The target was a bacterial HotDog ACOT-type domain-containing protein.

Target sequence: MQFFSRKWVKPEDLNANKTLFGGRLLGWIDEEAAIYAMCQLKDKKVVTKFMSEINFVSAATYGDVIEIGLKTLAFGRTSVTMQCEVRNKDTKQKILTVDKIVFVLLDEDGKPKPHGITMPE

Starting binder sequence: RLIDLGYLSFSELEAEARKAERRVFKHGDDRVLVAERIKDDNGKPRYKFTLYRKDDLPGEFAKLLEN

The two are predicted to dock like this:
């Protein structure tokens, strides 16, 4: 598991009870996972297929610094599957995990394209 | 009406998911979160959360997006 991203949780990221909005965090994960998939497949034409299961473990709050970790699980013919963990940088407390995130490589016509990769970098 | 996931905490999302066996939530223009009630290994209810790209949403969930 490599932790590529740090996010400083700011007031605009919080609900009235000062906890991080779930959609805000999932948006950060989607972006970081896309960058990771681009690096693994050596191509920018990737799209998210799905993330499942998304496990809510604990809340993040004002002033927390969180880190997003990713690990390749498998390569399909046109896809890459990864696992995600989000944790508090200081305490290592798990905030959210995703069992599988799947990205598909697309060709210029928007159709799935074989990538030929079998080993993570 | 579809609830936008971007304004829910984790606890609020779980509370909304408990209102039915199957719920969908929008996330931006092209993502859909699906919450499904399932049973754990002990037969107790739990909720499975999956985020899909809208174009890849299984047809069984597509009906829930209708306004």
């Amino acid at each position: 598991m490599q932790f590529f991203s740090r996010k400083w949780v700011k007031p605009e990221d919080l609900n009235a009870n000062k906890t991080l909005f779930g959609g805000r965090l999932l948006g950060w994960i989607d972006e970081e996972a896309a960058i990771y998939a681009m690096c693994q497949l050596k191509d920018k034409k990737v799209v998210t297929k799905f993330m499942s299961e998304i496990n809510f473990v604990s809340a993040a709050t004002y002033g927390d610094v969180i880190e997003i970790g990713l690990k390749t699980l498998a390569f399909g013919r046109t896809s890459v599957t990864m696992q995600c963990e989000v944790r508090n940088k200081d305490t290592k407390q798990k905030i959210l995990t995703v069992d599988k995130i799947v990205f598909v490589l697309l060709d210029e016509d928007g159709k799935p394209k074989p990538h030929g990769i079998t080993m993570p970098e | 009406r579809l609830i936008d996931l971007g304004y829910l905490s984790f606890s609020e999302l779980e509370a909304e998911a408990r209102k039915a066996e199957r719920r969908v939530f929008k996330h931006g223009d092209d993502r859909v979160l699906v919450a499904e009630r399932i049973k754990d290994d002990n037969g107790k209810p739990r909720y499975k959360f999956t985020l899909y790209r809208k174009d890849d949403l299984p047809g069984e969930f597509a009906k829930l997006l209708e306004n």

All structures here were computed, and every statement about binding is a prediction drawn from a modelled interface, not a measurement.

## Trial 1: S9M, K48H, Y52L

In the starting binder, S9 hydrogen-bonded to target N15, while K48 and Y52 on the third strand lay against target E53 and F50. Together, S9M, K48H and Y52L were predicted to impair binding severely. The variant could not be placed reliably on the target, leaving no contacts to explain the loss. The starting design remained the baseline.

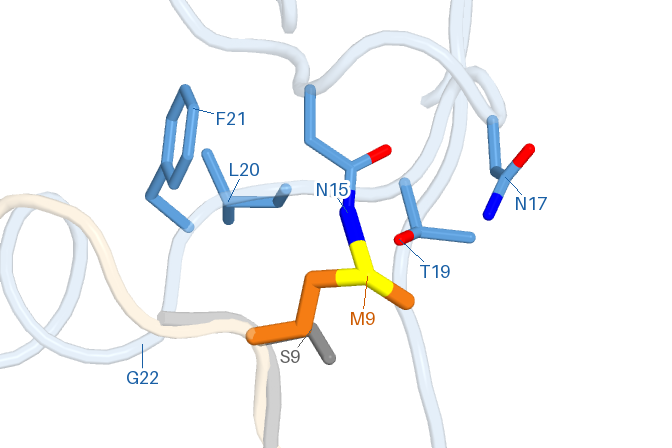
S9M near target N15, T19 and G22, with the old side chain gray, the new one orange and target residues blue. Dashes in these pictures mark polar contacts in a single prediction; only those that persist from model to model count as bonds in the text.

## Trial 2: L13I

The single change L13I altered a first-helix residue that rested on target F56. This variant was expected to be a stronger binder and became the baseline. I13 touched the same ring, so the contacts alone did not explain the gain; isoleucine, which branches closer to the backbone, may simply have fitted better.

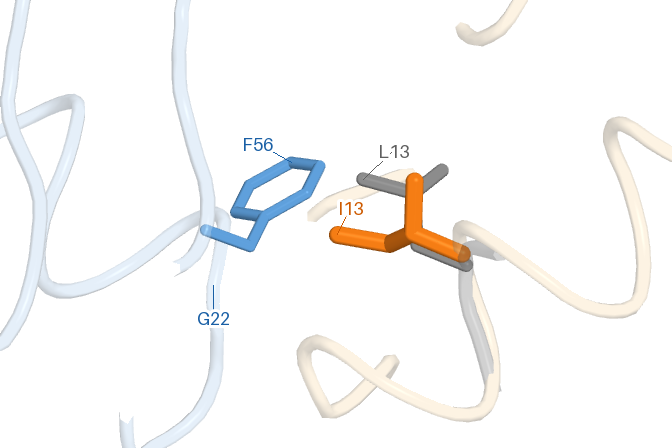
L13I beside target G22 and F56.

## Trial 3: G6R, R31K, D56V

Binder G6, in a loop, grazed target F21 and G23. R31, on the second strand, formed a salt bridge with target D30 and a hydrogen bond with T48, and loop residue D56 leaned on target K49. With G6R, R31K and D56V, predicted binding was about the same, and the baseline stood.

K31 preserved the salt bridge and lay against target T48, suggesting that lysine could supply the positive charge here. R6 and V56 touched what their predecessors had.

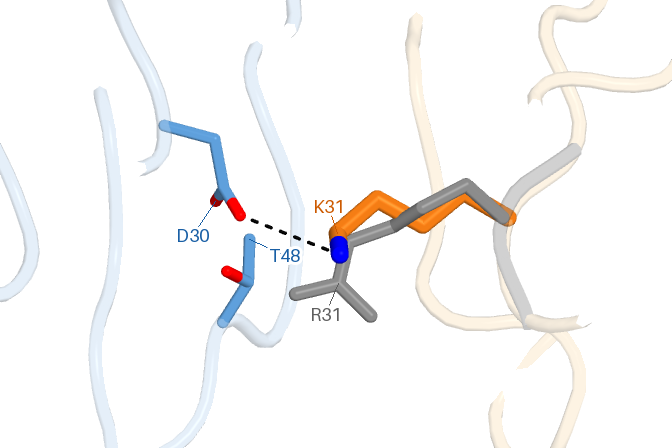
R31K with target D30 and T48.

## Trial 4: G6L, R31N, K48H

G6L and R31N revisited the loop glycine and the partner of target D30, while K48H replaced the lysine lying against target E53. The result was expected to be a weaker binder and was set aside.

L6 gained a backbone hydrogen bond to target R24, and H48 bonded to target S52. However, the short, neutral N31 hardly reached D30, and binder R53 lost its bond to the target T48 backbone. The missing salt bridge may have outweighed the additions.

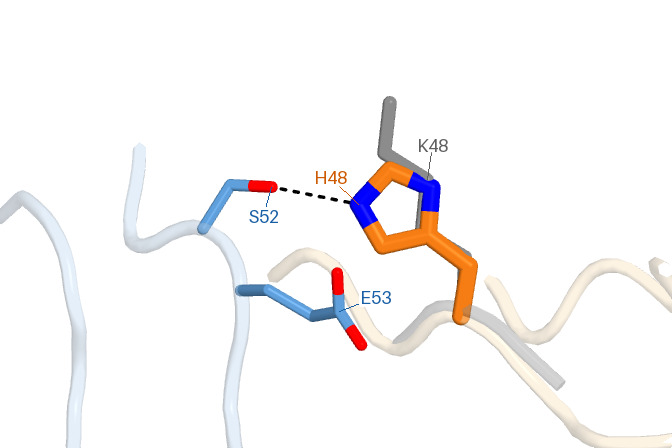
K48H with target S52 and E53.

## Trial 5: F10M, F49H, R53E

F10, on the binder's first helix, nestled among target G22, L25, F56, S58, I95 and L96. On the third strand, F49 paired its backbone with target I54 and touched F56, while R53 lay along target V47 and T48 and hydrogen-bonded to the backbones of T48 and K49. The combination of F10M, F49H and R53E was predicted to impair binding and was not kept.

H49 retained the old contacts, but M10 reached only target F56, I95 and L96, and binder E53 scarcely met the target. Reduced packing and lost hydrogen bonds could both have contributed.

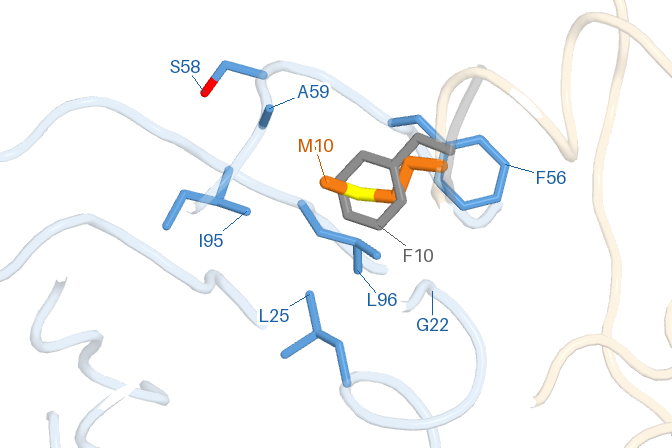
F10M among target G22, L25, F56, I95 and L96.

## Trial 6: E14Q, H27N, A62L

Binder E14, on the first helix, touched target F56, and H27, on the first strand, sat against target G23 and bonded to its backbone. A62, on the second helix, had no lasting target contact. E14Q, H27N and A62L were predicted to improve binding, and all three entered the baseline.

The new residues kept the same contacts, while binder L5 traded packing against target G23 for a backbone hydrogen bond. Removing a charge beside an aromatic ring or shortening the side chain at 27 may have helped, but neither was tested alone.

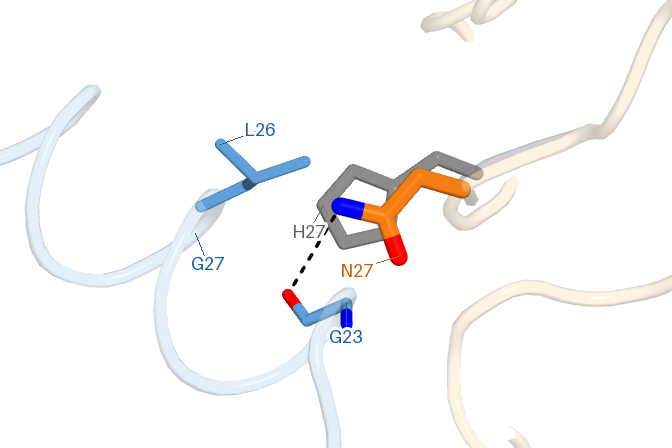
H27N near target G23, L26 and G27.

## Trial 7: Y7W, F10A, L33H

Y7W changed a loop residue that brushed target F21, and L33H a second-strand residue that brushed target I54. F10A removed the ring from the hydrophobic patch around target F56. A weaker binder was expected, so the baseline stayed.

W7 and H33 settled more closely against their target neighbours, but A10 touched only F56. Alanine's methyl group probably left a gap that those gains could not offset.

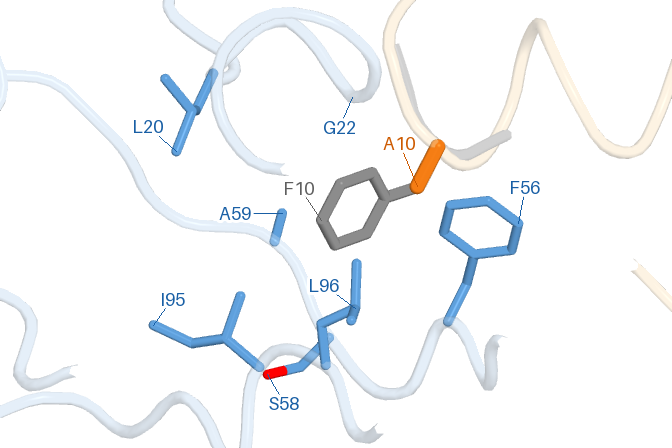
F10A facing target G22, F56, I95 and L96.

## Trial 8: I13V, Q14L, R53W

I13V and Q14L altered two helix residues resting on target F56, and R53W replaced the arginine running along target V47 to K49. This design was expected to be a much weaker binder and was dropped.

V13 still met F56, but L14 had no stable contact. W53 kept the bond to target T48 while losing V47 and the backbone pairing with K49, and binder N27 lost its bond to target G23. The bulky indole may have fitted poorly, though the damage was spread over several sites.

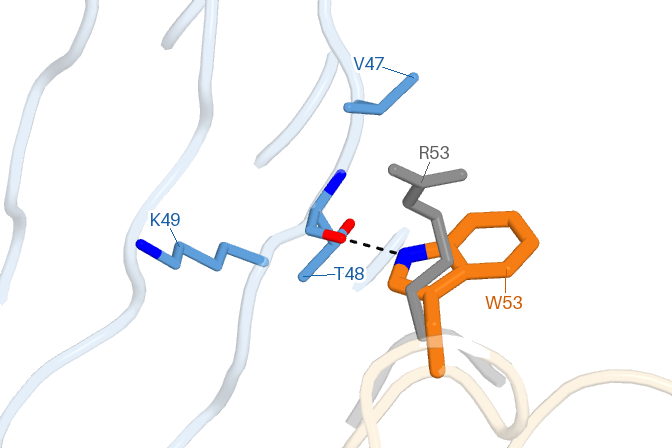
R53W alongside target V47, T48 and K49.

## Trial 9: S9R, N27L, R53N

In this baseline, S9 only skimmed the target around N15, N27 bonded to target G23, and R53 held target V47 to K49. Introducing S9R, N27L and R53N was predicted to impair binding, and none was retained.

R9 reached target N17. L27 still touched G23, but its side chain could not hydrogen-bond, whereas N53 kept its hydrogen bonds and lost its packing. Both kinds of interaction may therefore have mattered.

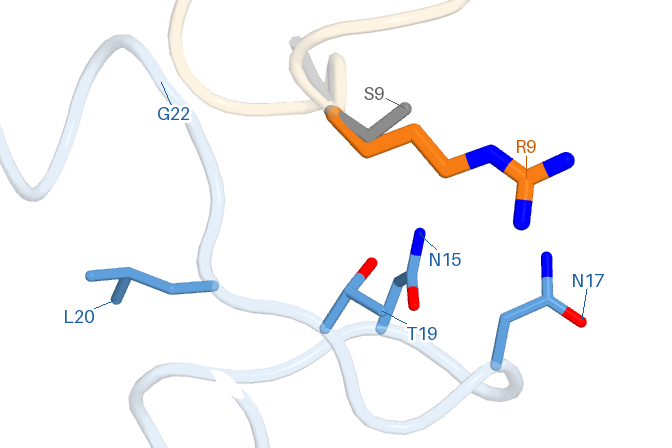
S9R near target N15, N17 and T19.

## Trial 10: S9H, F49I, R53Y

S9H changed the serine near target N15, F49I the residue paired with target I54, and R53Y the arginine bonded to target T48 and K49. They were predicted to impair binding greatly, leaving the baseline in place.

H9 and I49 added packing against N15 and I54, respectively. Y53, however, made only glancing contact, and binder R31 lost its bond to target T48. Loosening at this end of the third strand was a plausible cause.

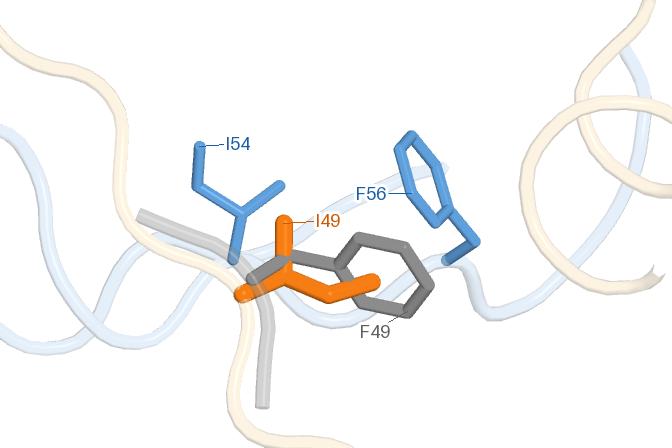
F49I with target I54 and F56.

## Trial 11: F49L

F49L alone replaced the binder ring that touched target F56. Predicted binding was essentially unchanged, and F49 was kept. L49 lost the F56 contact but preserved the backbone hydrogen bond to target I54, suggesting that this position could do its job without an aromatic side chain.

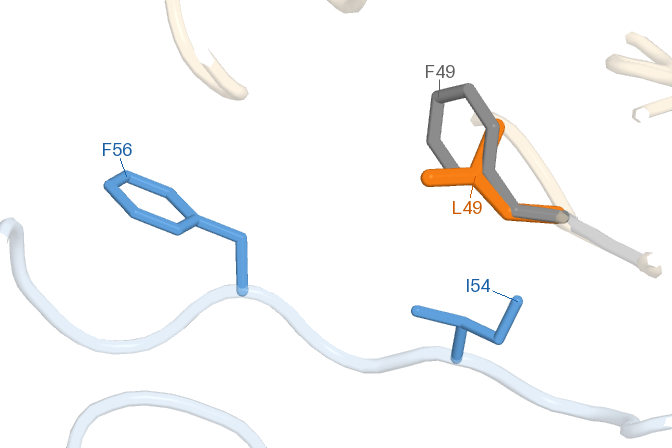
F49L with target I54 and F56.

## Trial 12: F10A, R31L, L33D

F10A took the ring out of the target F56 patch, R31L removed the charge facing target D30, and L33D altered a residue at the edge of target I54. The variant was expected to be a far weaker binder and was discarded.

No dependable bound arrangement emerged. On chemical grounds, losing both hydrophobic packing and a salt bridge, while putting an acid near a nonpolar surface, could account for this.

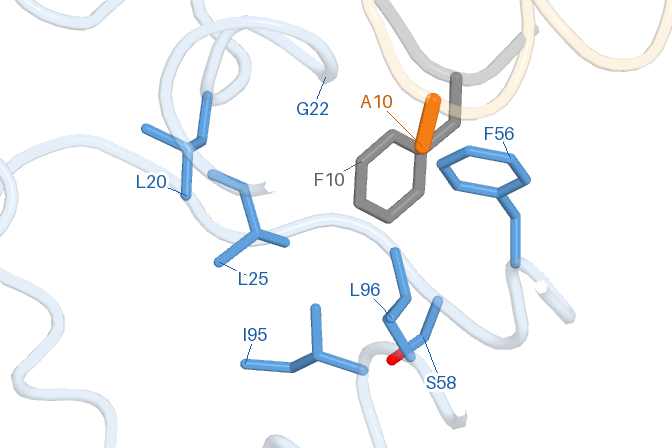
F10A with target G22, L25, F56, I95 and L96.

## Trial 13: K48H, R53E, D56L

Binder K48 lay against target E53, R53 gripped target V47 to K49, and D56 lightly touched target T48 and K49. K48H, R53E and D56L were predicted to impair binding sharply, and the baseline held.

H48 kept its contact and L56 leaned on target K49, but the glutamate at binder position 53 retained only packing against V47. Its missing hydrogen bonds were the most visible explanation, as they had also disappeared in trial 5.

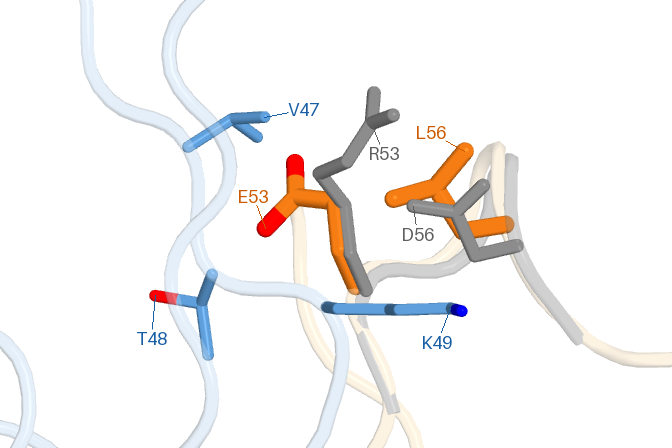
R53E and D56L beside target V47, T48 and K49.

## Trial 14: G6E, N27W, D56R

G6E and D56R changed loop residues that grazed the target near G23 and K49, respectively, and N27W replaced the asparagine bonded to target G23. The design was expected to be a weaker binder and went no further.

R56 rested on K49, and W27 lay against target L26 and G27 instead of G23. Binder L5, R31 and R53 each lost a hydrogen bond, perhaps because the large ring nudged the binder out of position.

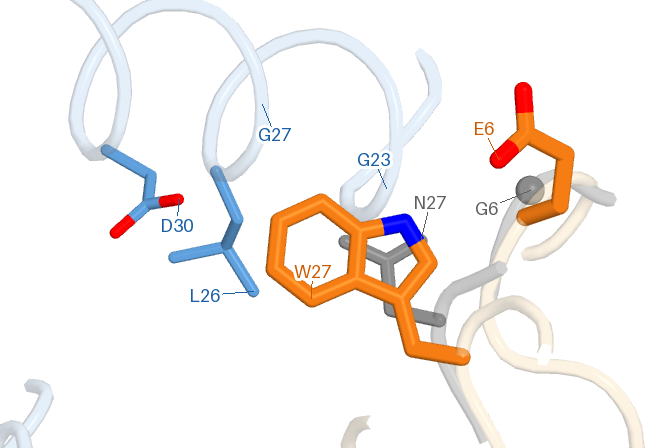
N27W and G6E near target G23, L26, G27 and D30.

## Trial 15: Q14W, R31H, T50L

Binder Q14 touched target F56, R31 paired with target D30, and T50, on the third strand, hydrogen-bonded to target S52. With Q14W, R31H and T50L, a much weaker binder was expected, so the changes were dropped.

W14 hardly met F56. H31 and L50 stayed against their partners but lost the salt bridge and hydrogen bond, and binder R53 also loosened. Contact alone apparently could not replace these polar pairings.

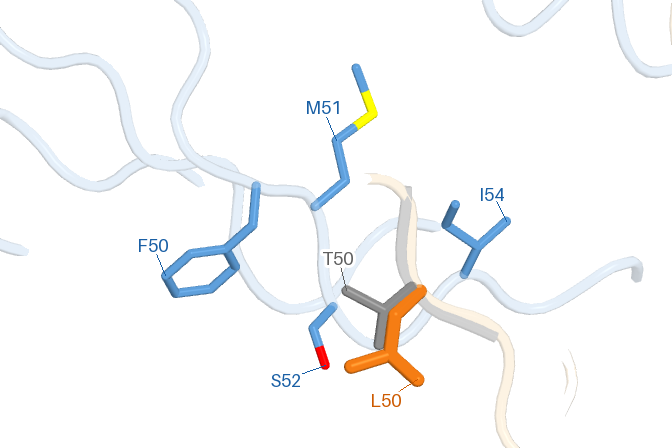
T50L opposite target F50, M51, S52 and I54.

## Trial 16: Y7M, T50H, L51M

Y7M altered the tyrosine skimming target F21, T50H the threonine bonded to target S52, and L51M the leucine that touched target M51 and paired with its backbone. The set was predicted to impair binding heavily and was not adopted.

The contacts gave little explanation: H50 still bonded to S52, and the binder's M51 kept its pairing and also reached target L26. Threonine's preference for strands may have mattered, since both replacements at 50 accompanied large predicted losses.

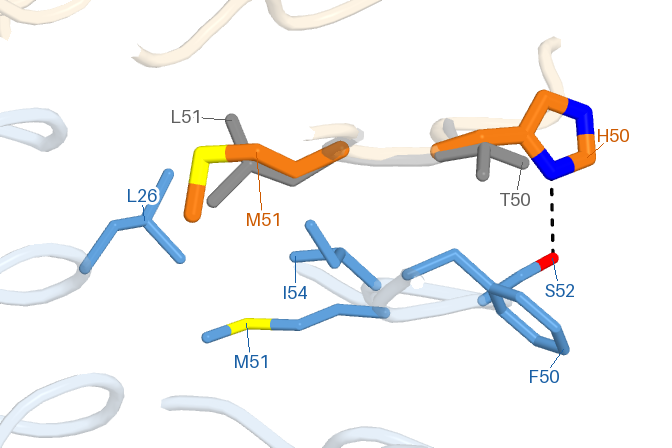
L51M and T50H with target L26, M51 and S52.

## Trial 17: L5A, G6R, R31K

Binder loop residue L5 made a backbone hydrogen bond to target G23, G6 lay loosely near target F21 and G23, and R31 engaged target D30 and T48. L5A, G6R and R31K were predicted to improve binding and were carried into the baseline.

A5 kept the backbone bond, R6 settled against G23, and K31 held the salt bridge. Binder S9, E12 and L33 gained contacts with target T19, N15 and L26, respectively, although F10 lost some packing. G6R and R31K had brought no predicted gain in trial 3, so the smaller A5 may have let the loop settle. That earlier trial also included D56V and used a different baseline, however, so the credit remained uncertain.

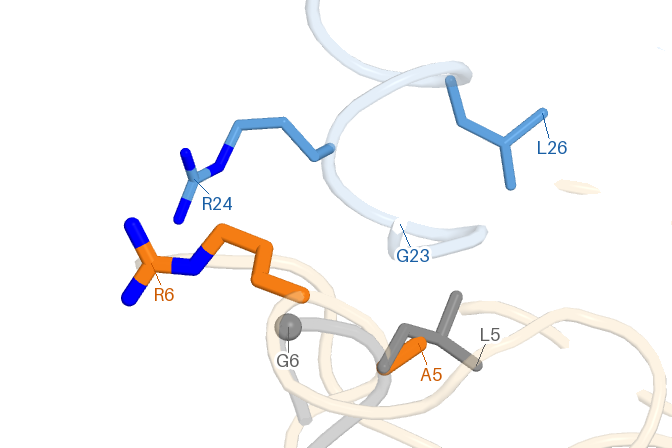
L5A and G6R near target G23, R24 and L26.

## Trial 18: L2V, F10Q, E60P

L2V and E60P changed residues near the binder's N terminus and in its second helix, neither in regular contact with the target. F10Q replaced the ring now touching target G22, I54 and F56. Binding was predicted to stay about level, and the baseline was retained.

Q10 lay against F56 and hydrogen-bonded to the backbones of target S58 and I95. These bonds may have compensated for lost packing in a way that alanine and methionine could not.

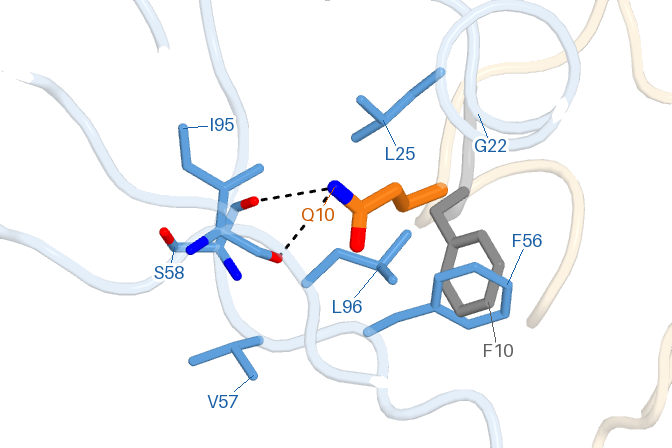
F10Q among target G22, F56, S58 and I95.

## Trial 19: E66N

E66N altered a second-helix residue with no persistent target contact. It made no appreciable difference to predicted binding and was not kept. N66 did not engage the target either, which probably explained the indifference.

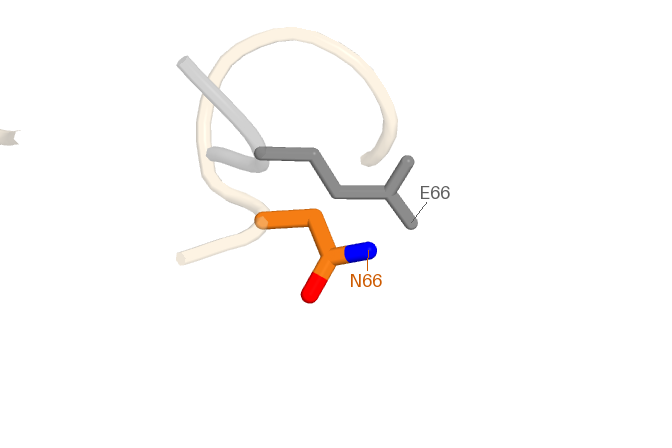
E66N, with no target residue close enough to be drawn.

## The resulting design

The best design came from trial 17 and carried L5A, G6R, L13I, E14Q, H27N, R31K and A62L. It was expected to be a much stronger binder than the start, and its interface was modelled with confidence.

Final binder sequence: RLIDARYLSFSEIQAEARKAERRVFKNGDDKVLVAERIKDDNGKPRYKFTLYRKDDLPGEFLKLLEN

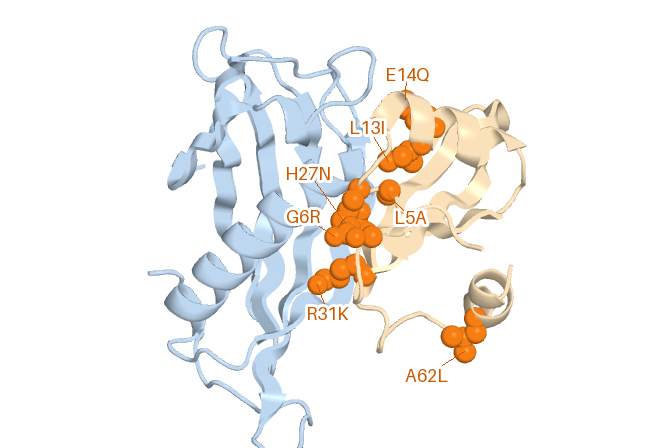
The final complex, with the target pale blue, the binder pale orange and side chains that differ from the start as orange spheres.

## What the predictions favored

The modelled interface rested on the binder's third strand, where positions 49, 51 and 53 paired backbones with target I54, M51 and K49. The predictions favored arginine at 53, which combined packing with hydrogen bonding, and threonine at 50, facing target S52. Phenylalanine and leucine both served at 49. Binder R46 and K48 met target E53, and Y52 met target F50.

Elsewhere, they favored a positive charge at 31 for target D30, a compact hydrogen-bonding residue at 27 for target G23, and backbone bonds from loop positions 5 and 8 to target G23 and G22. Near target F56, isoleucine was preferred to leucine at 13, and position 10 suited either a large hydrophobic ring or a glutamine able to bond to the target backbone.

The choices to avoid were alanine or methionine at 10, hydrophobic side chains at 27, neutral ones at 31, and replacements for K48, T50 or R53. Each was tried only alongside other changes, so these warnings reflect patterns in the predictions rather than isolated effects.